Improving a nanobody against a bacterial transcriptional regulator, step by step

The target is an AraC family transcriptional regulator from bacteria, and the binder is a nanobody.

Target sequence: MSDITSSSLDESFIQKTIKTVEEHIENPQFSVEELSSIIGMSRSNLYNKLMSITGSSPSEFIRIIRLKKSLKLLEKTQMTVAEVAYKVGFNTPKIFTHYFKEEYKMTPTEYRKQKEQSPQS

Starting nanobody sequence: QVQLVESGGGLVQAGASLRLSCAASGSIRYLLSYTMGWYRQAPGKQRELVAAIIGYFGVTNYADSVKGRFTISRDRAKNMVYLQMNSLKPEDTAVYYCNFYRIGRGREYESWGQGTQVTVSS

Predicted starting complex, target first:
């Protein structure tokens, strides 16, 4: 599970970033500007640092965190796909499903069905 | 451009284990932004996904035929991806290919290795 960068400072920065996004995850208006303000960096410096460590822009990284959080909701609850989408901060279920498919190569419904039939051990 | 080299294939008896390795080199600045996977192709069949490890968080996905027997993993420090194959069956006989793929930077950010042969005798 430890596939984050090798630098302890980079690891600390990443964990702070993840925690900050998770604390605001339901708010679809939570933006790069708010993230940069909370982290204490200019938008440019945040972009450069996230890009160098993760290969993602700040907005991409926020989205990836939202998608990751949706996996547990799909596995552990009976929420509809629409309810999950809103719970993790997407503006619409259509946008959520689009990005979920790009990231995981299956729809949220397919993911849920796969986990119900063949739980990962 | 990323270059991929597979290793670890061979001829084994049914029930045995093998570990495939994929070494990535070249312009690898953002390894954790890639989806990395193993595909296989038996003679006369289409290439099929075996296992993938996806993006920054490393979510894994497996073909139903290999669940519980195969495990994909990666080592960021060494730019390596592995496929641990246990309880091998003759049906697992194929050429195994490593694949790295990155959306959002142009679809041409996909790389394939040349493949490694796995043969499982009964």
């Amino acid at each position: 599970m430890s596939d984050i960068t090798s630098s302890s400072l980079d690891e600390s920065f990443i964990q702070k970033t993840i925690k900050t996004v998770e604390e605001h995850i339901e708010n679809p208006q939570f933006s790069v500007e708010e993230l940069s303000s909370i982290i204490g960096m200019s938008r440019s410096n945040l972009y450069n640092k996230l890009m160098s460590i993760t290969g993602s822009s700040p907005s991409e990284f926020i989205r990836i965190i939202r998608l990751k959080k949706s996996l547990k909701l799909l596995e552990k609850t009976q929420m509809t796909v629409a309810e999950v989408a809103y719970k993790v901060g997407f503006n619409t279920p259509k946008i959520f499903t689009h990005y979920f498919k790009e990231e995981y190569k299956m729809t949220p419904t397919e993911y849920r069905k796969q986990k119900e039939q063949s739980p990962q051990s | 451009q990323v270059q991929l080299v597979e290793s670890g294939g061979g001829l084994v008896q049914a029930g045995a284990s093998l570990r495939l390795s994929c070494a990535a080199s070249g312009s690898i600045r953002y390894l954790l932004s890639y989806t990395m996977g193993w595909y296989r192709q038996a003679p006369g069949k289409q290439r099929e996904l075996v296992a993938a490890i996806i993006g920054y968080f490393g979510v894994t996905n497996y073909a139903d035929s290999v669940k519980g027997r195969f495990t994909i993993s990666r080592d960021r420090a060494k730019n390596m991806v592995y496929l641990q194959m246990n309880s091998l069956k003759p049906e697992d006989t194929a050429v195994y290919y490593c694949n790295f793929y990155r959306i959002g930077r142009g679809r041409e950010y996909e790389s394939w290795g040349q493949g490694t042969q796995v043969t499982v005798s009964s």

Every structure and every binding outcome described here is computed, not measured in a laboratory.

In step 1, the L32M/F57I/N61W variant may render the binder much less potent at binding the target than its parent, the starting design, according to the prediction. The parent therefore stays as it is. Leu32 lies in CDR1 and only grazes the target's Thr54. Phe57 and Asn61 are in CDR2: Phe57 packs against the target's Ile18, Ile64, Ile65 and Lys68, while Asn61 hydrogen-bonds to its Gln114. With all three changed, the model no longer settles on a reliable placement for the binder. Phe57 has the most contact to lose, but this step cannot separate the three changes.

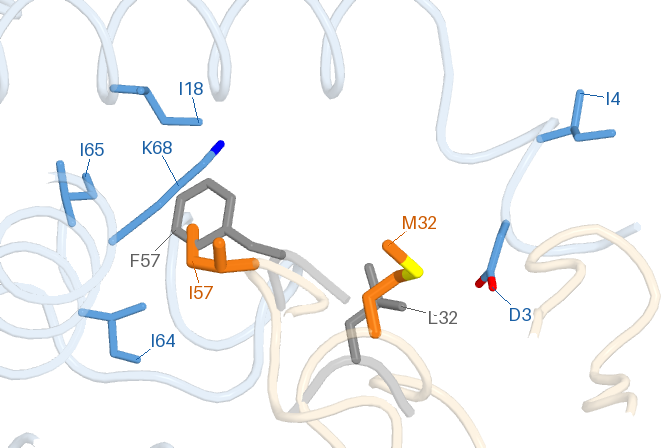
L32M and F57I near the target's Ile4, Ile18, Ile64, Ile65 and Lys68, with the old side chains in gray, the new ones in orange and the target's residues in blue. These views use one predicted model apiece and draw its polar contacts as dashes; the description keeps to bonds found in a majority of the models.

In step 2, the change is G55A/Y56N/F57I, all in CDR2. Predicted recognition of the target is far poorer than in the parent, which is kept. Gly55 has no steady contact with the target, but its neighbor Tyr56 packs on the target's Ile14, Thr54 and Phe61. Asparagine is smaller and more polar than tyrosine, so it probably suits that largely greasy patch less well. Phe57 changes too, and the variant's placement is uncertain, so the blame stays shared.

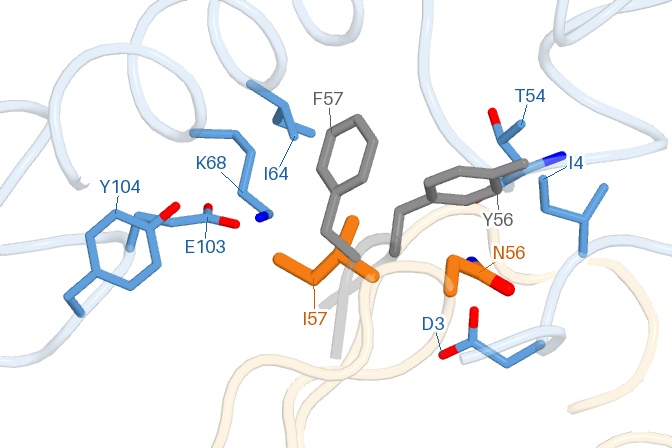
Y56N and F57I laid onto the parent's pose, near the target's Thr54, Ile64, Lys68 and Tyr104.

In step 3, the single change Y56F increases the binder's predicted affinity for the target, a plain improvement. Phe56 becomes part of the parent from here on. It keeps tyrosine's contacts with the target's Ile14, Thr54 and Phe61 and adds Ile4. Removing the polar hydroxyl while keeping the aromatic ring likely suits these mostly greasy neighbors. In CDR3, Tyr101 now packs on the target's Lys105, and Ile103 on its Glu102.

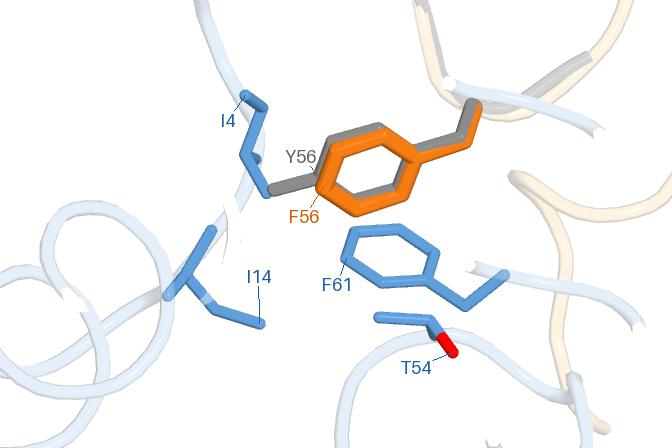
Y56F beside the target's Ile4, Ile14, Thr54 and Phe61.

In step 4, I54M/N61Q may render the binder about equally potent at binding the target, by prediction, so the parent is unchanged. Both residues are in CDR2. Ile54 packs on the target's Glu103 and Tyr104, whereas Met54 keeps only Tyr104. Asn61's hydrogen bond to the target's Gln114 gives way to Gln61 packing on Met106. These modest exchanges may simply balance.

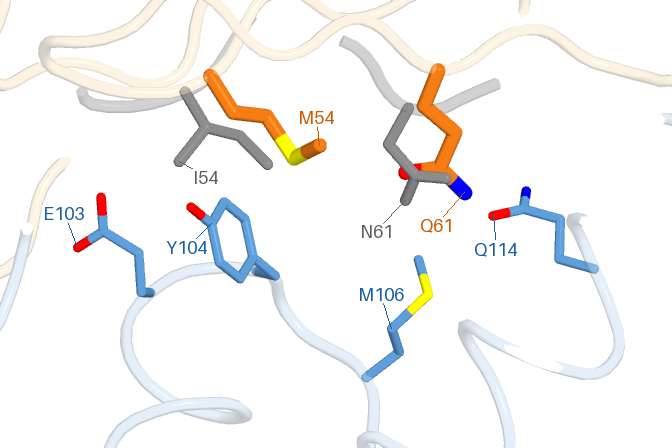
I54M and N61Q near the target's Glu103, Tyr104, Met106 and Gln114.

In step 5, the S33D/I54L/G55Q variant shows predicted recognition of the target far poorer than the parent's, and none of it is carried forward. In the parent, Ser33 of CDR1 lightly touches the target's Thr54 and Gly55, and Gly55 of CDR2 grazes its Glu103. Ile54 makes the firmer contact, with the target's Glu103 and Tyr104. The variant has no dependable modelled interface, and the parent's contacts do not reveal which change does the harm.

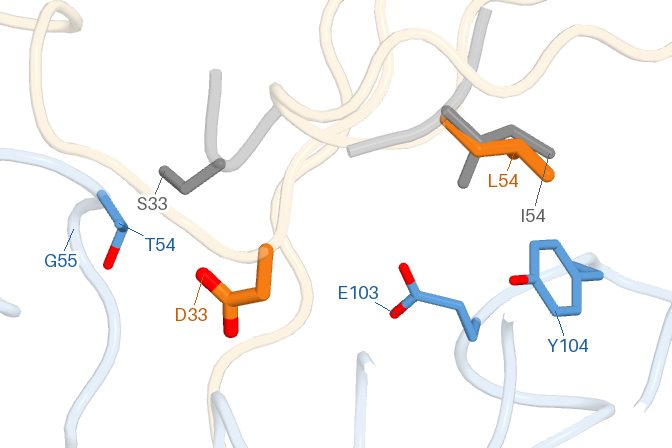
S33D and I54L laid onto the parent's pose, near the target's Thr54, Gly55, Glu103 and Tyr104.

In step 6, the Y30I/V59W change decreases the binder's predicted affinity for the target by a large margin, and the parent remains. Tyr30, in CDR1, packs on the target's Met51 and Gly55. Val59, in CDR2, packs on its Lys68, Leu71 and Tyr104. Tryptophan is much bulkier than valine and may be too large for that spot. Isoleucine also removes an aromatic ring at position 30, so the two effects cannot be told apart.

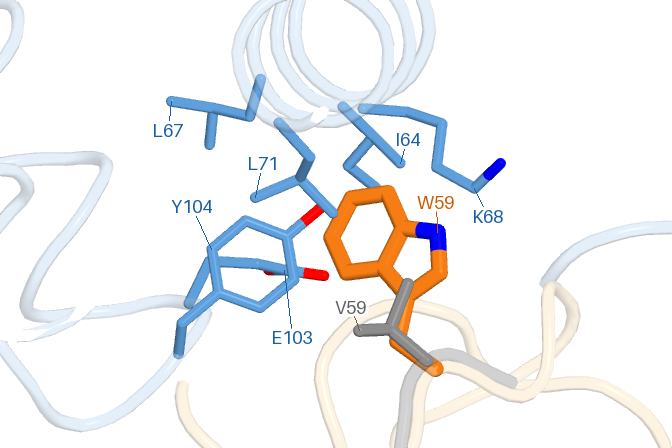
V59W laid onto the parent's pose, near the target's Lys68, Leu71 and Tyr104.

In step 7, F57I is tried alone. It may render the binder far less potent at binding the target, by prediction, and the parent keeps Phe57. The phenylalanine packs on the target's Ile18, Ile64, Ile65 and Lys68; with isoleucine there, the model cannot place the binder with confidence. Isoleucine is greasy too, so what this site probably misses is the larger aromatic ring. This change could by itself account for much of the loss in steps 1 and 2.

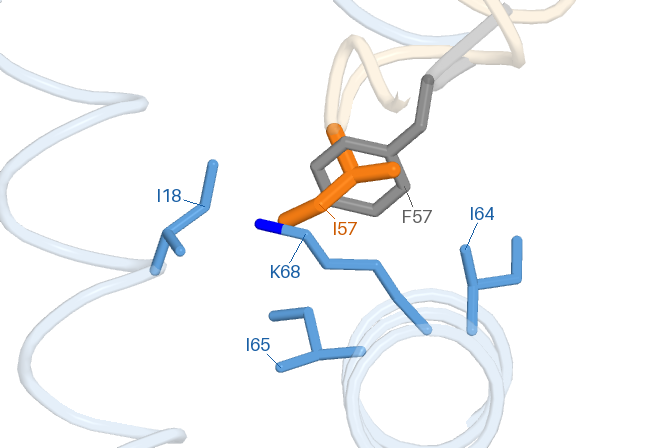
F57I near the target's Ile18, Ile64, Ile65 and Lys68.

In step 8, the F56W/F57D/V59E variant has predicted recognition of the target far poorer than the parent's, so all three CDR2 residues revert. Phe56 had packed on the target's Ile4, Ile14, Thr54 and Phe61, Phe57 on its isoleucines and Lys68, and Val59 on its Lys68, Leu71 and Tyr104. No convincing interface is modelled for the variant. Acidic side chains at 57 and 59 likely sit poorly among greasy neighbors, which leaves Trp56 untested on its own merits.

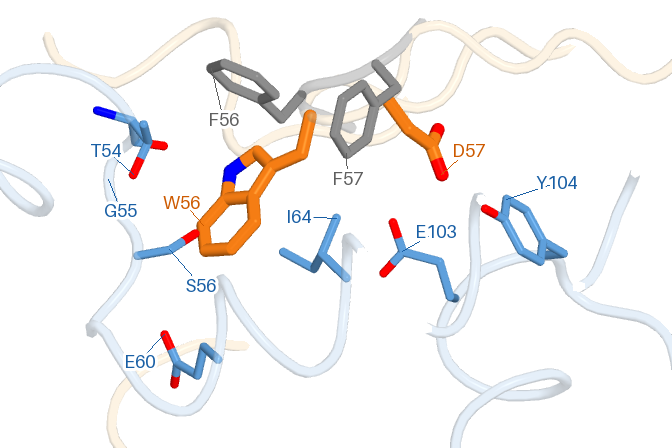
F56W and F57D laid onto the parent's pose, near the target's Thr54, Glu60, Ile64 and Tyr104.

In step 9, the single change F57Y decreases the binder's predicted affinity for the target, again by a large margin. Phe57 is retained. Tyrosine keeps the ring but adds a polar hydroxyl, which probably fits badly beside the target's Ile18, Ile64 and Ile65. As with isoleucine, the predicted placement is no longer trustworthy.

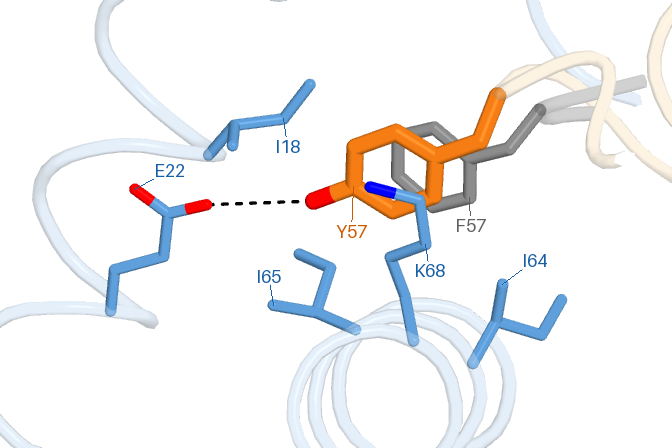
F57Y near the target's Ile18, Glu22, Ile64, Ile65 and Lys68.

In step 10, G55Y/F57S/V59A may render the binder less potent at binding the target than the parent, which stands; the predicted loss is plain. The variant also sits differently on the target. Ser57 and Ala59 each pack only on the target's Tyr104, giving up the isoleucines, Lys68 and Leu71 that Phe57 and Val59 reach between them. Tyr55 finds no steady partner. The smaller side chains probably offer too little greasy surface, though the shifted pose blurs the comparison.

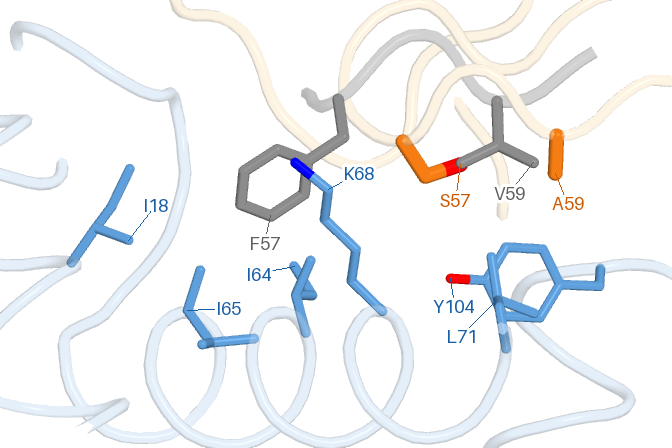
F57S and V59A near the target's Ile18, Ile64, Lys68, Leu71 and Tyr104.

In step 11, the Y30W/L32V variant, with both changes in CDR1, shows predicted recognition of the target far poorer than the parent's. Neither change is kept. Tyr30 packs on the target's Met51 and Gly55, and Leu32 now packs on its Ile4. The variant has no well-defined modelled pose. Valine is shorter than leucine and may reach less far, but the pair is not separated here.

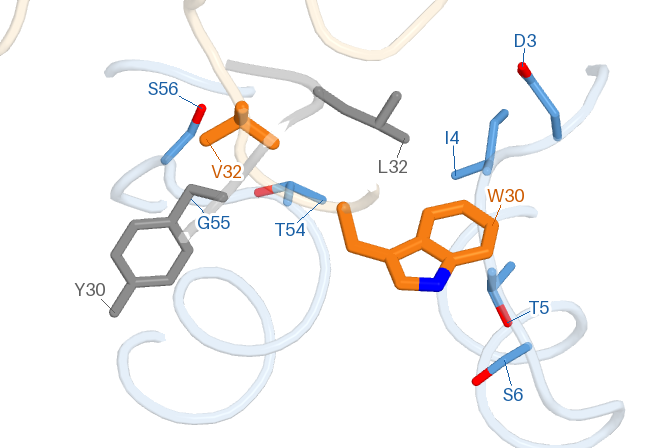
Y30W and L32V laid onto the parent's pose, near the target's Ile4, Thr54, Gly55 and Ser56.

In step 12, the Y30F/F57Y/V59F change strongly decreases the binder's predicted affinity for the target, and the parent is retained. F57Y is already predicted to be very harmful alone, so it may be enough to explain this result. Whether Phe30 or Phe59 adds to the damage, beside the target's Met51 or Leu71 respectively, remains open.

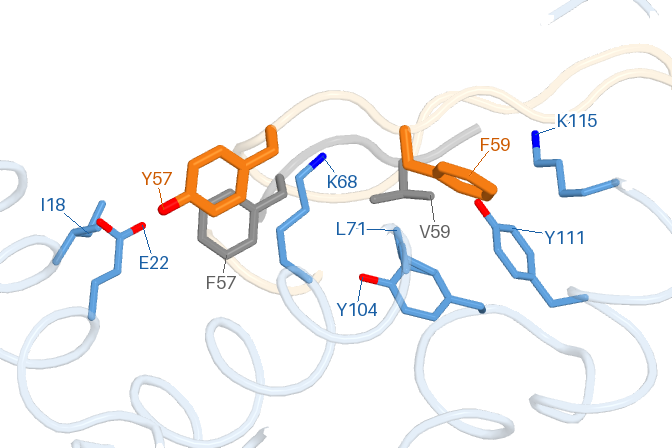
F57Y and V59F near the target's Ile18, Lys68, Leu71 and Tyr104.

In step 13, Y30W/G55K/I103N may render the binder about equally potent at binding the target, by prediction, so the parent does not change. Trp30 packs on the target's Met51, Ser52 and Gly55 and hydrogen-bonds to the backbone of Met51. Lys55 forms a salt bridge with the target's Glu103, as opposite charges allow. Against that, Asn103 in CDR3 barely grazes the target's Glu102, where Ile103 had packed, and Tyr101 loses Lys105. Asn61 swaps the target's Gln114 for the backbone of its Tyr104.

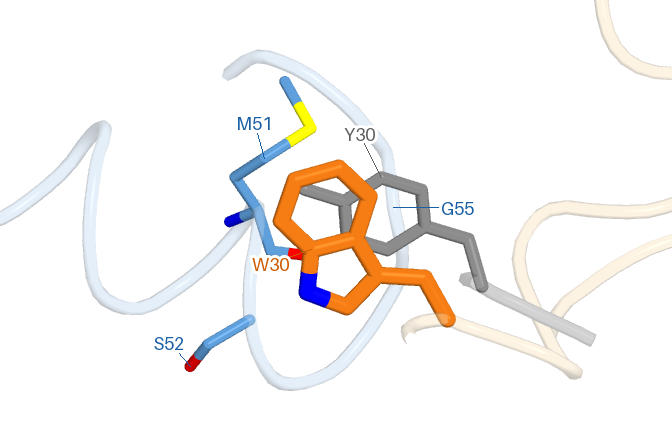
Y30W beside the target's Met51, Ser52 and Gly55.

In step 14, the S33Q/I54S variant has predicted recognition of the target far better than the parent's, and both changes join the parent. Gln33 packs on the target's Gly55, which Ser33 had only brushed. Ser54 still packs on the target's Glu103 and Tyr104, and its small, polar side chain may suit the charged glutamate better than isoleucine did. Elsewhere, Thr35 hydrogen-bonds to the backbone of Glu103, and both Thr35 and Leu49 pack on the target's Lys105. Asn61's bond to Gln114 is lost. The gain belongs to the pair.

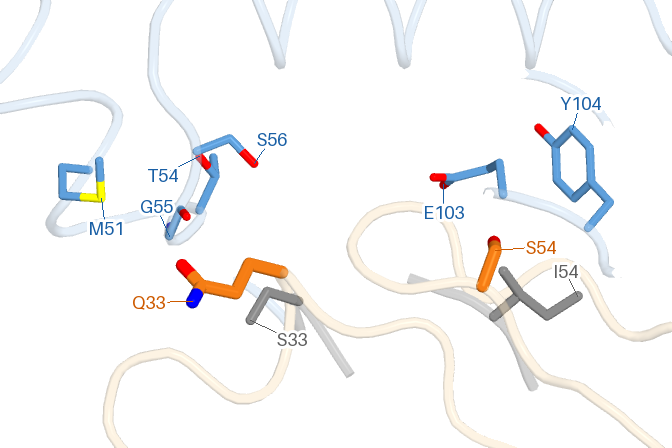
S33Q and I54S near the target's Gly55, Glu103 and Tyr104.

In step 15, the L32I/Q33S/I103T change increases the binder's predicted affinity for the target, a plain gain, and all three changes are kept. Ile32 packs on the target's Thr54 instead of Ile4. Ser33 returns, now hydrogen-bonding to the backbone of Gly55 as well as packing on it. Thr103 packs on the target's Glu102 and also hydrogen-bonds to it, something isoleucine's side chain cannot do. Tyr101 gives up its own bond to Glu102. No single change can claim the credit.

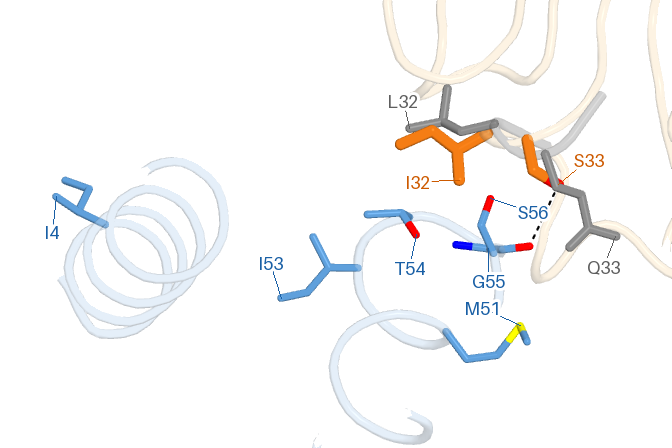
L32I and Q33S near the target's Ile4, Thr54 and Gly55.

This last variant is the best design overall, predicted to bind far better than the starting one. It differs from the start by L32I, I54S, Y56F and I103T.

Final nanobody sequence: QVQLVESGGGLVQAGASLRLSCAASGSIRYLISYTMGWYRQAPGKQRELVAAISGFFGVTNYADSVKGRFTISRDRAKNMVYLQMNSLKPEDTAVYYCNFYRTGRGREYESWGQGTQVTVSS

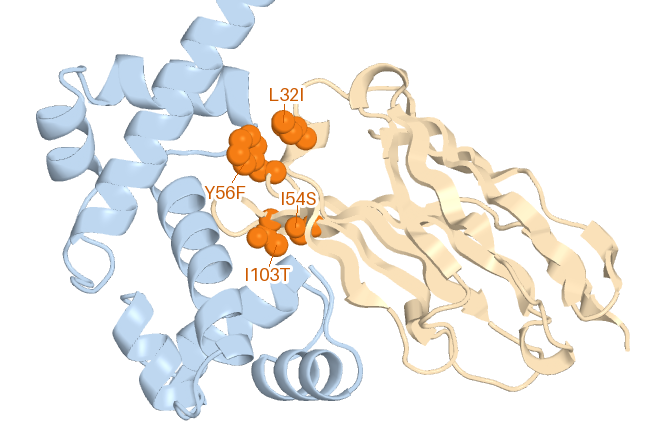
The whole final complex, with the target in pale blue, the binder in pale orange and the side chains that differ from the start as orange spheres.

What does this target want from a binder? The predictions favor a greasy core in CDR2. Position 57 is the clearest case: keep phenylalanine, since isoleucine and tyrosine each fail alone against the target's Ile18, Ile64, Ile65 and Lys68. At 56, phenylalanine is favored over tyrosine beside Ile14, Thr54 and Phe61. At 59, valine is the safe choice near Lys68 and Leu71; larger, smaller and acidic replacements all appear in losing combinations, though never alone.

Around the target's Glu102, Glu103 and Lys105, small polar side chains look promising: Ser54, Thr35 and Thr103. Serine at 33 suits the backbone of Gly55, while aspartate there appears only in a failed combination. Isoleucine at 32 belongs to the best design, but its own share is unknown. An aromatic residue at 30 is a sensible default near Met51, with tryptophan tolerated in one combination and not in another. Position 61 accepts some exchange, as glutamine shows. Above all, the predictions advise against disturbing Phe57 or placing acidic groups in the greasy core.